A tryptophan just beyond a loop rich in glycine and proline is the most distinctive feature of this site. It belongs to the plasmid maintenance system killer protein from Hyphomicrobiales, and the binder is a 91-residue helical minibinder. Every structure and every outcome described here, including any effect on binding, is a computer prediction and not a laboratory measurement.

Target sequence: MKIRSVRHKGLKRYIEDDDAKGIRPDLINRVRNILAMLISAVDIDGINGPPGWRIHRLTGDRAGTWSISASGNWRITFELEDGEIGSLDLEDYH
Starting design: SKEEVYEFGLENILTIEYFYKQGNKDMFEAEVGGFEASADLKDLGKVDKEAYEKLKKILEEYEKTKDDEKVVEELLKVMKKHYEEVKKELQ

Computed backbone of the complex, before any changes:
């Protein structure tokens, strides 16, 4: 799927410039795998992975936002609009 | 929580196993290296030094042998044993 916008500056730098300096070293390998899956997915049905990625939609204030675990304490979040990924972010979670 | 730290460790190893079974060598290698460097593994070391040292040794041996099946088996065996022990303690 096309990535329309990226909130996290380090993640944007990685996607656009192949420069991982703005991402925690301990997250880079998981982030790369998650991005590879998101980019290769044709639609929402192609968004899948191992159970430990804990792919799900958030509820409450952030209802409709997708979450994928980058680690126990970090997650990638994004929104889907017209088959495109928006507001892609890397967040400290917990 | 102490239980969550073990859960995160196990989830990493299950992710490694997933890509091994899928035959996805590139993602498998990334997950193995990612686990070795991860905060999840370091956090486990803060609560269970024995488990941490066993897991690190398995990962170091993998760098020498490149035996994908063996690293998956040994990581699971160690992590499941230590997780079961802590679950019994917390019940």
């Amino acid at each position: 799927m096309k990535i329309r916008s990226v909130r996290h500056k380090g993640l944007k730098r990685y996607i656009e410039d192949d420069d991982a300096k703005g991402i925690r070293p301990d997250l880079i390998n998981r982030v790369r795998n998650i991005l590879a899956m998101l980019i290769s997915a044709v639609d929402i049905d192609g968004i899948n992975g191992p159970p430990g990625w804990r792919i799900h939609r958030l509820t409450g204030d952030r209802a409709g936002t997708w979450s994928i675990s980058a680690s126990g304490n970090w997650r990638i979040t994004f929104e889907l609009e017209d088959g495109e990924i928006g507001s892609l972010d890397l967040e400290d979670y917990h | 929580s102490k239980e969550e730290v073990y859960e995160f460790g196990l989830e990493n190893i299950l992710t490694i196993e997933y890509f091994y079974k899928q035959g996805n060598k590139d993602m498998f290698e990334a997950e193995v290296g990612g686990f070795e460097a991860s905060a999840d593994l370091k956090d486990l070391g803060k609560v269970d030094k024995e488990a941490y040292e066993k897991l690190k040794k398995i990962l170091e041996e993998y760098e020498k042998t490149k035996d994908d099946e063996k690293v998956v088996e040994e990581l699971l065996k160690v992590m499941k044993k230590h997780y079961e022990e802590v679950k019994k303690e917390l019940q």

The tryptophan is W53 of the target. Beside it lie the loop residues N48, G49 and P50, and across from them runs a helical face with N29, R30, N33, A36 and M37. The site therefore offers an aromatic surface, a polar loop, a positive charge and a small greasy patch.

In the starting design, helix 1 of the binder supplies F19, which rests against P50 and W53, and Y18, which covers G49 and P50. On the same helix, F8 touches G72, E11 forms a salt bridge with R54, and N12 hydrogen-bonds to R30. Helix 2 adds E31, which pairs with R30 and hydrogen-bonds to N33. This design is the first incumbent.

**Mutant 1: E29L**

The substitution E29L, on helix 2 of the binder, underperforms in silico by a wide margin, and the incumbent stays. E29 has no lasting contact with the target, yet with L29 the model no longer settles on a definite interface. The contacts do not explain so large a loss.

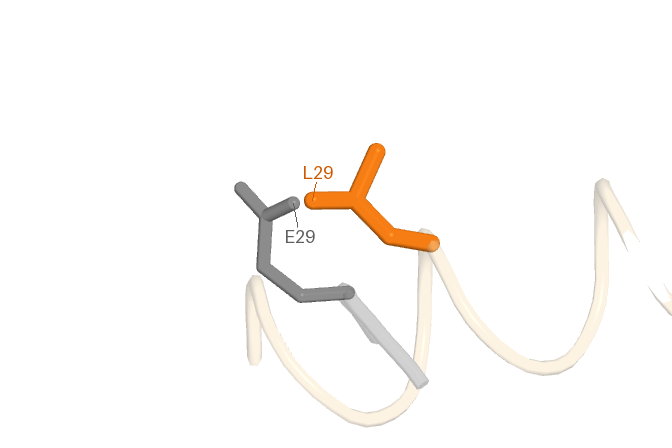
Close-up of E29L, with the old side chain in gray and the new one in orange; no target residue, which would be blue, is close enough to be drawn. Only one of the repeated predictions is pictured each time, with dashes for its possible hydrogen bonds; the text counts only contacts that most of the models share.

**Mutant 2: F8Q + E31S**

This mutant combines F8Q on helix 1 with E31S on helix 2. It is a far better predicted binder than the incumbent and replaces it. The binder shifts on the target. F8 gives up its contact with G72, and Q8 finds no steady partner. E31 loses its salt bridge with R30 and its hydrogen bond to N33, leaving S31 only grazing N33. In exchange, N12 now hydrogen-bonds to N29 instead of R30, and Y18 gains both a hydrogen bond to N48 and packing against it. The new contacts along helix 1 may outweigh those lost, but the two substitutions arrive together and their shares cannot be separated.

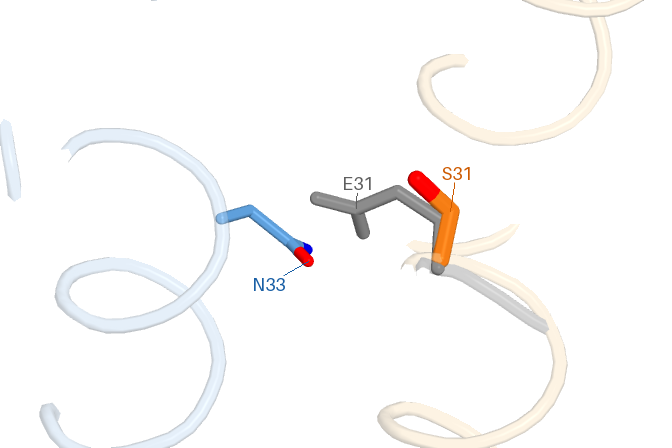
Close-up of E31S, with the old binder laid onto the new pose and N33 of the target shown.

**Mutant 3: F19W + G33P**

Here F19W on helix 1 is paired with G33P on helix 2. The mutant is a poorer predicted binder, and the incumbent is retained. F19 rests on W53 of the target; W19 spreads further, over M37, N48 and W53. P33 loses a slight contact that G33 had with R32, and the hydrogen bond from Q22 to N48 disappears. The larger aromatic ring thus gains surface without a net predicted benefit. One possible reason is that its bulk disturbs the neighboring polar contact, though G33P could equally be responsible.

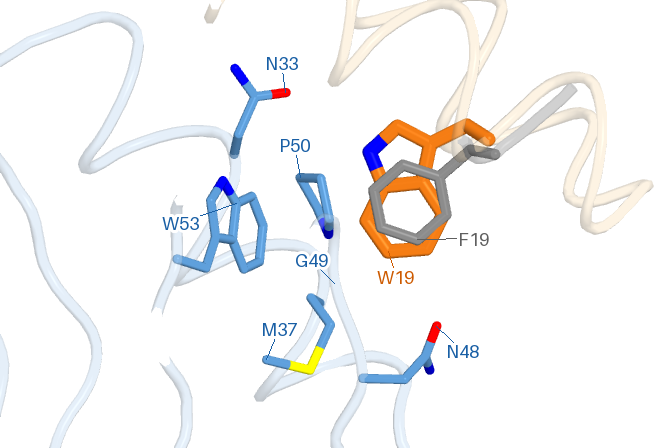
Close-up of F19W, with target residues N33, M37, N48, G49, P50 and W53.

**Mutant 4: E11D + F19Q**

With E11D and F19Q, both on helix 1, the modelled interface deteriorates severely, so the incumbent is kept. In the incumbent, E11 forms a salt bridge with R30 of the target and F19 covers W53. Neither D11 nor Q19 can be assigned dependable contacts, because the predicted complex itself becomes uncertain. D11 keeps the negative charge on a shorter side chain, while Q19 replaces an aromatic ring with a polar group, probably a weaker partner for W53. The pair does not show which change does the harm.

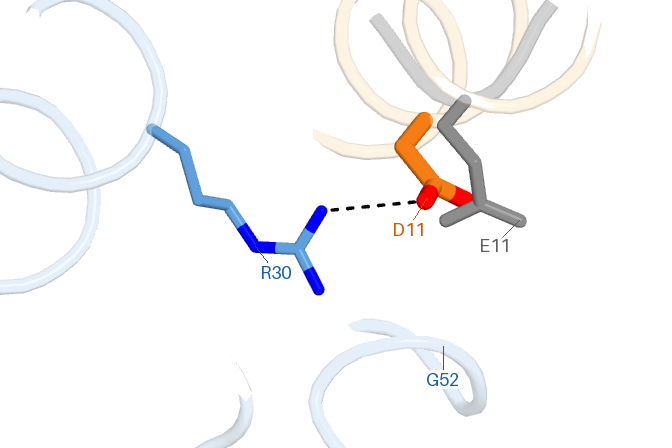
Close-up of E11D, with target residues R30 and G52.

**Mutant 5: Q22L**

Q22L, toward the end of helix 1, gives a mutant that underperforms the incumbent in silico, plainly but not drastically. The incumbent stands. Q22 hydrogen-bonds to N48 of the target, whereas L22 makes only marginal contact with it. Y18 also loses its hydrogen bond to N48. A likely reason is that leucine, being nonpolar, cannot satisfy the polar side chain of N48.

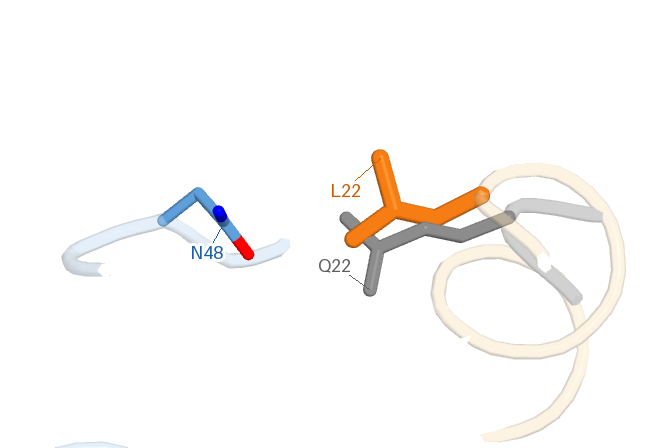
Close-up of Q22L, with target residue N48.

**Mutant 6: N12Q**

The substitution N12Q, in helix 1, makes a far poorer predicted binder, and the incumbent is unchanged. On paper the contacts increase: N12 hydrogen-bonds to N29 of the target, while Q12 bonds to both N29 and N33 and also lies against N29. The contact list therefore does not account for the result. Glutamine carries the same amide group on a longer side chain, so the extra length may be poorly accommodated here.

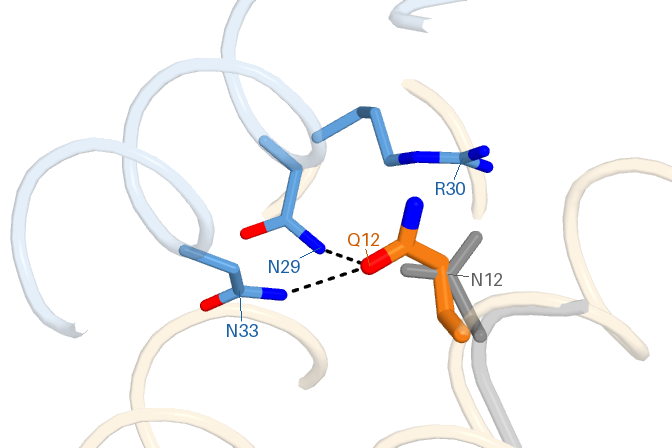
Close-up of N12Q, with target residues N29, R30 and N33.

**Mutant 7: Y18F + F19H**

Y18F and F19H alter two neighboring residues of helix 1, and the modelled interface deteriorates sharply. The incumbent is carried forward. Y18 hydrogen-bonds to N48 and covers N48, G49 and P50, while F19 sits on W53. With F18 and H19 the model offers no dependable placement. Phenylalanine lacks the hydroxyl group of tyrosine, and histidine is more polar than phenylalanine; either change could weaken this part of the interface, and the mutant does not separate them.

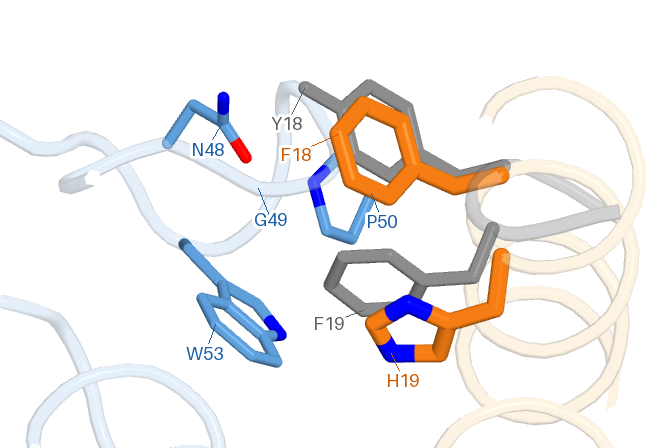
Close-up of Y18F and F19H, with target residues N48, G49, P50 and W53.

**Mutant 8: A30F**

A30F, in helix 2, outperforms the incumbent in silico by a wide margin and becomes the new incumbent. The backbone of residue 30 hydrogen-bonds to R32 of the target both before and after. What changes is the side chain: F30 reaches R32 and A36, which A30 does not. The gain plausibly comes from the added nonpolar surface.

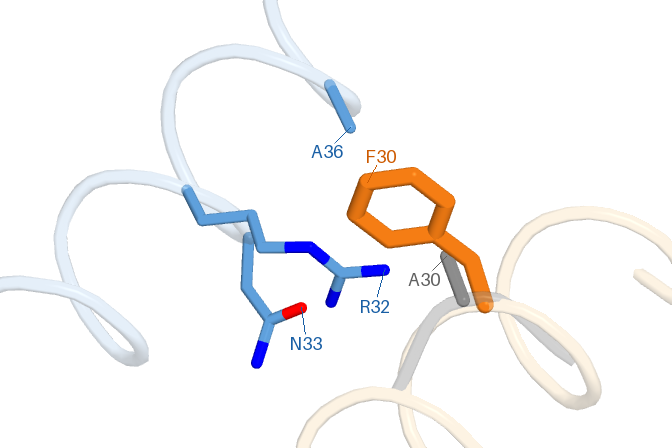
Close-up of A30F, with target residues R32, N33 and A36.

**Mutant 9: L14I + M27I**

L14I on helix 1 is joined by M27I on helix 2. The result is a much poorer predicted binder, and the incumbent with F30 remains. L14 has only a slight contact with P50 of the target, whereas M27 lies against A36 and M37. Neither isoleucine receives a reliable position. Isoleucine is nonpolar like the residues it replaces, so polarity is not the issue; its branched shape may fit less well, at one position or both.

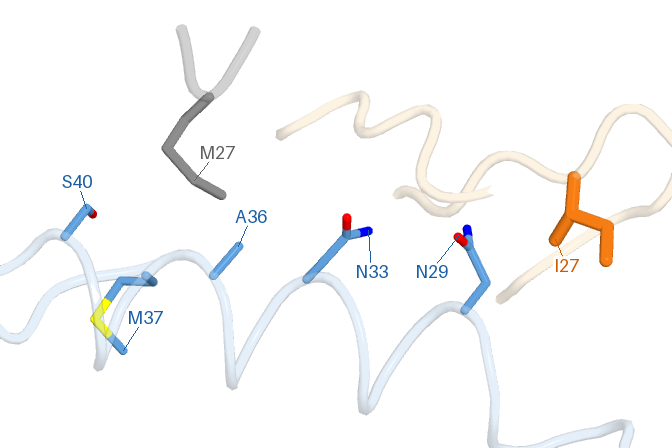
Close-up of M27I, with the variant laid onto the earlier design's pose and target residues N29, N33, A36, M37 and S40.

**Mutant 10: E11V**

E11V, on helix 1, underperforms by a wide margin in silico, leaving the incumbent in place. The salt bridge between E11 and R30 of the target is lost, and V11 has only a faint contact with R30. F19 gains a contact with M37, which does not compensate. Valine has no charge to offer the arginine, and that is the probable cause.

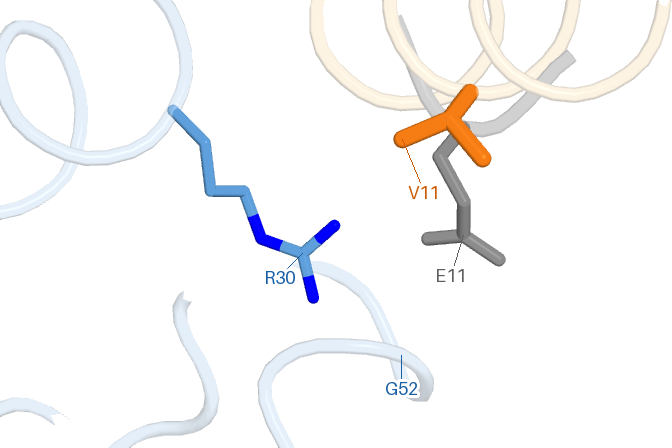
Close-up of E11V, with target residues R30 and G52.

**Mutant 11: L14F + S38E**

This mutant carries L14F on helix 1 and S38E in the loop after helix 2. Its modelled interface deteriorates greatly, and the incumbent persists. L14 brushes P50 of the target and S38 rests on N29; no trustworthy contacts can be given for F14 or E38. Both new side chains are larger, so crowding is a possible reason, but the two effects remain entangled.

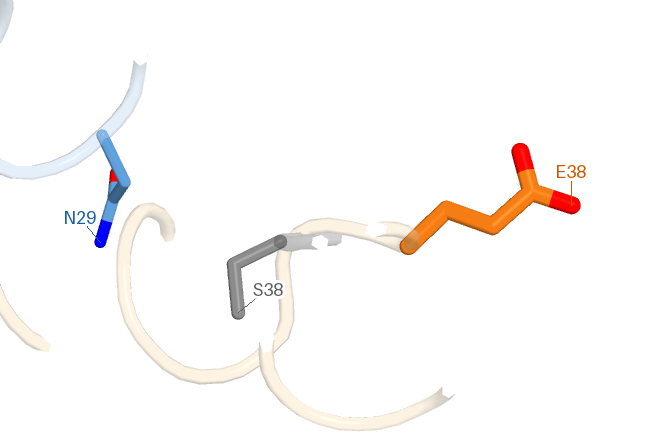
Close-up of S38E, with the variant laid onto the earlier design's pose and target residue N29.

**Mutant 12: F30L**

F30L revisits helix 2 and performs about level with the incumbent in silico; it is not carried forward. The backbone hydrogen bond to R32 of the target remains. L30 covers R32 and A36 as F30 does, and adds N33, while M27 also gains contact with N33. An aromatic ring thus seems unnecessary here, provided that the side chain is large and nonpolar.

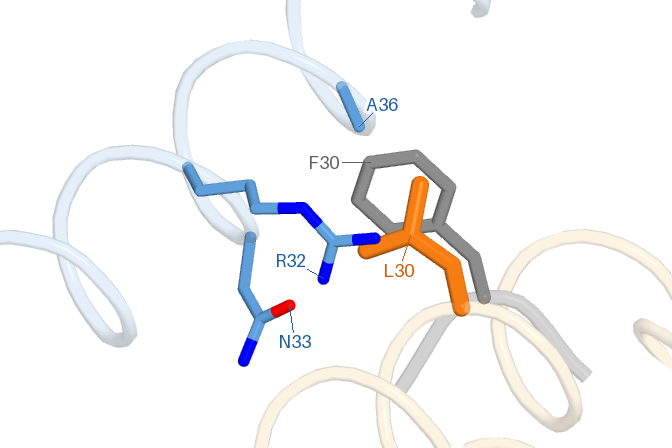
Close-up of F30L, with target residues R32, N33 and A36.

**Mutant 13: S31P**

The substitution S31P, also in helix 2, yields a far poorer predicted binder, so the incumbent holds. S31 has only a slight contact with N33 of the target, too little to explain the loss of a definite interface. The likelier reason lies within the binder: proline has no backbone NH to give and tends to disrupt helices.

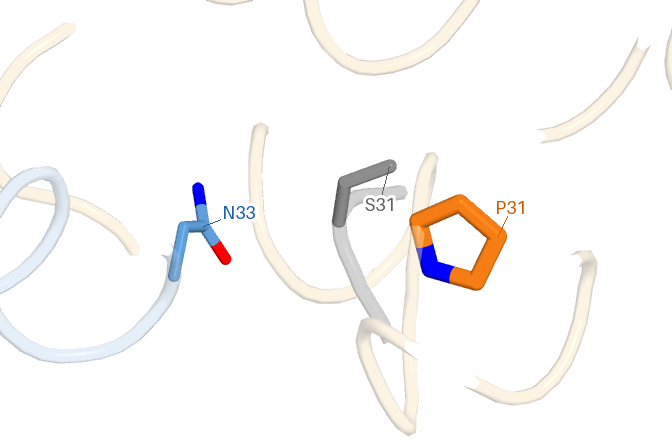
Close-up of S31P, with the variant laid onto the earlier design's pose and target residue N33.

**Mutant 14: F30N**

With F30N, the modelled interface deteriorates plainly, and F30 is kept in the incumbent. The backbone hydrogen bond to R32 of the target survives, and the N30 side chain adds hydrogen bonds to R32 and N33. What goes is the packing against R32 and A36. The polar gains apparently do not repay the lost nonpolar contact.

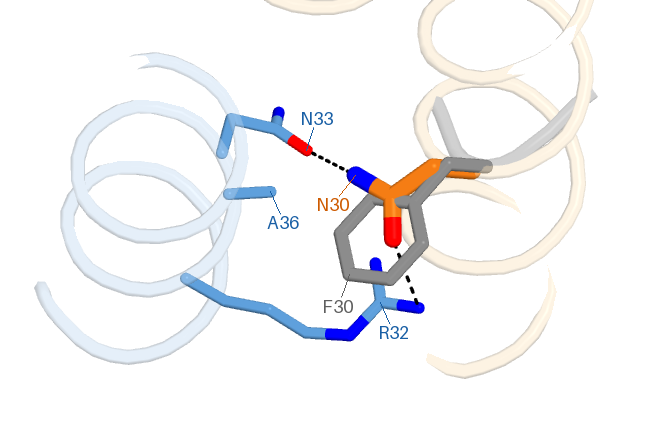
Close-up of F30N, with target residues R32, N33 and A36.

**Mutant 15: M27K**

M27K, on helix 2, is a much poorer predicted binder than the incumbent, which is retained. M27 lies against A36 and M37 of the target, and with K27 no definite interface is predicted. A positive charge probably suits this nonpolar patch badly.

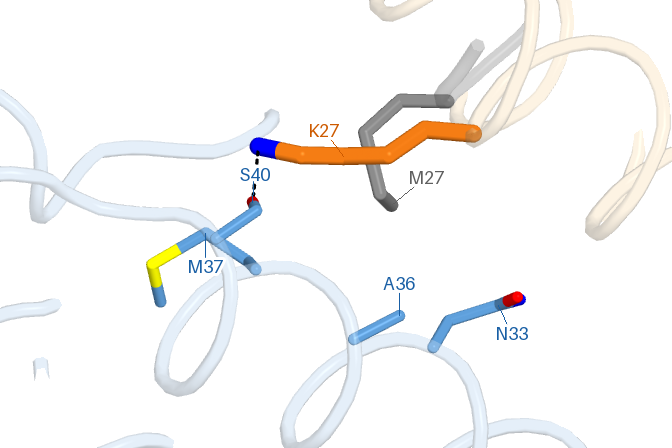
Close-up of M27K, with target residues N33, A36, M37 and S40.

**Mutant 16: N12S + A39T**

N12S on helix 1 is combined with A39T at helix 3. In silico the mutant is practically equal to the incumbent, which is not replaced. S12 keeps the hydrogen bond to N29 of the target. T39 turns a slight contact with P25 into packing and a hydrogen bond to its backbone, and D40 gains a hydrogen bond to N29. These additions bring no clear predicted gain, though one substitution may mask the other.

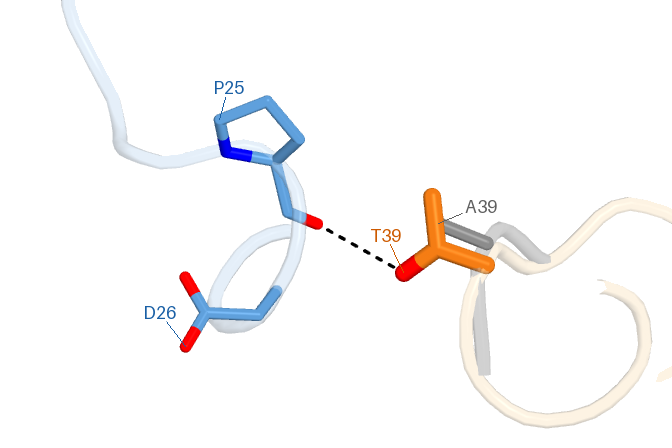
Close-up of A39T, with target residues P25 and D26.

**The final design**

The last incumbent is the best design overall: the starting sequence with F8Q, E31S and A30F. It is a far better predicted binder than the start.

Final design: SKEEVYEQGLENILTIEYFYKQGNKDMFEFSVGGFEASADLKDLGKVDKEAYEKLKKILEEYEKTKDDEKVVEELLKVMKKHYEEVKKELQ

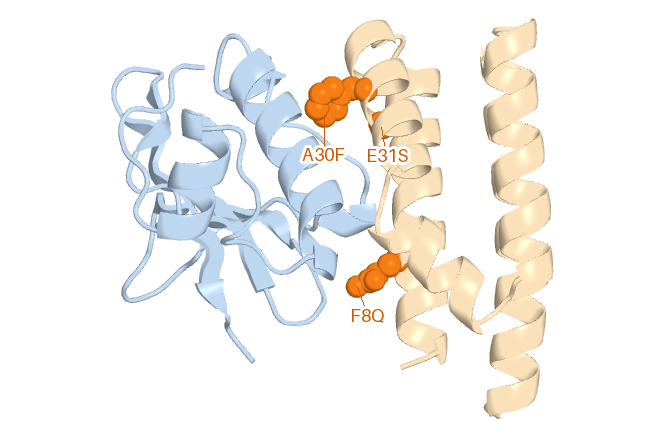
The whole final complex, with the target in pale blue, the binder in pale orange and the side chains that differ from the start as orange spheres.

**What this target wants from a binder**

The predictions favor a helix 1 that meets the target with a mixture of charge, polarity and aromatic surface. Position 11 needs an acid facing R30: valine alone fails badly, and aspartate fails in company with F19Q, so glutamate is the safer choice. Position 12 favors a short polar side chain that reaches N29. Asparagine serves, serine appears tolerated alongside A39T, and the longer glutamine is best avoided. Position 22 should stay polar to bond N48.

Y18 and F19 cover the loop and W53. Their replacements always come with another substitution, so the preference for tyrosine and phenylalanine is reasonable but not isolated.

On helix 2, position 30 wants a large nonpolar side chain against R32 and A36; phenylalanine and leucine are nearly equivalent, while alanine and asparagine do less well. Position 27 favors methionine against A36 and M37. Lysine is to be avoided there, and isoleucine is doubtful, having been tried only with L14I. Proline at position 31 is also to be avoided. Finally, E29L shows that a residue without target contacts can still matter to the prediction, and N12Q shows that more contacts do not guarantee a better one.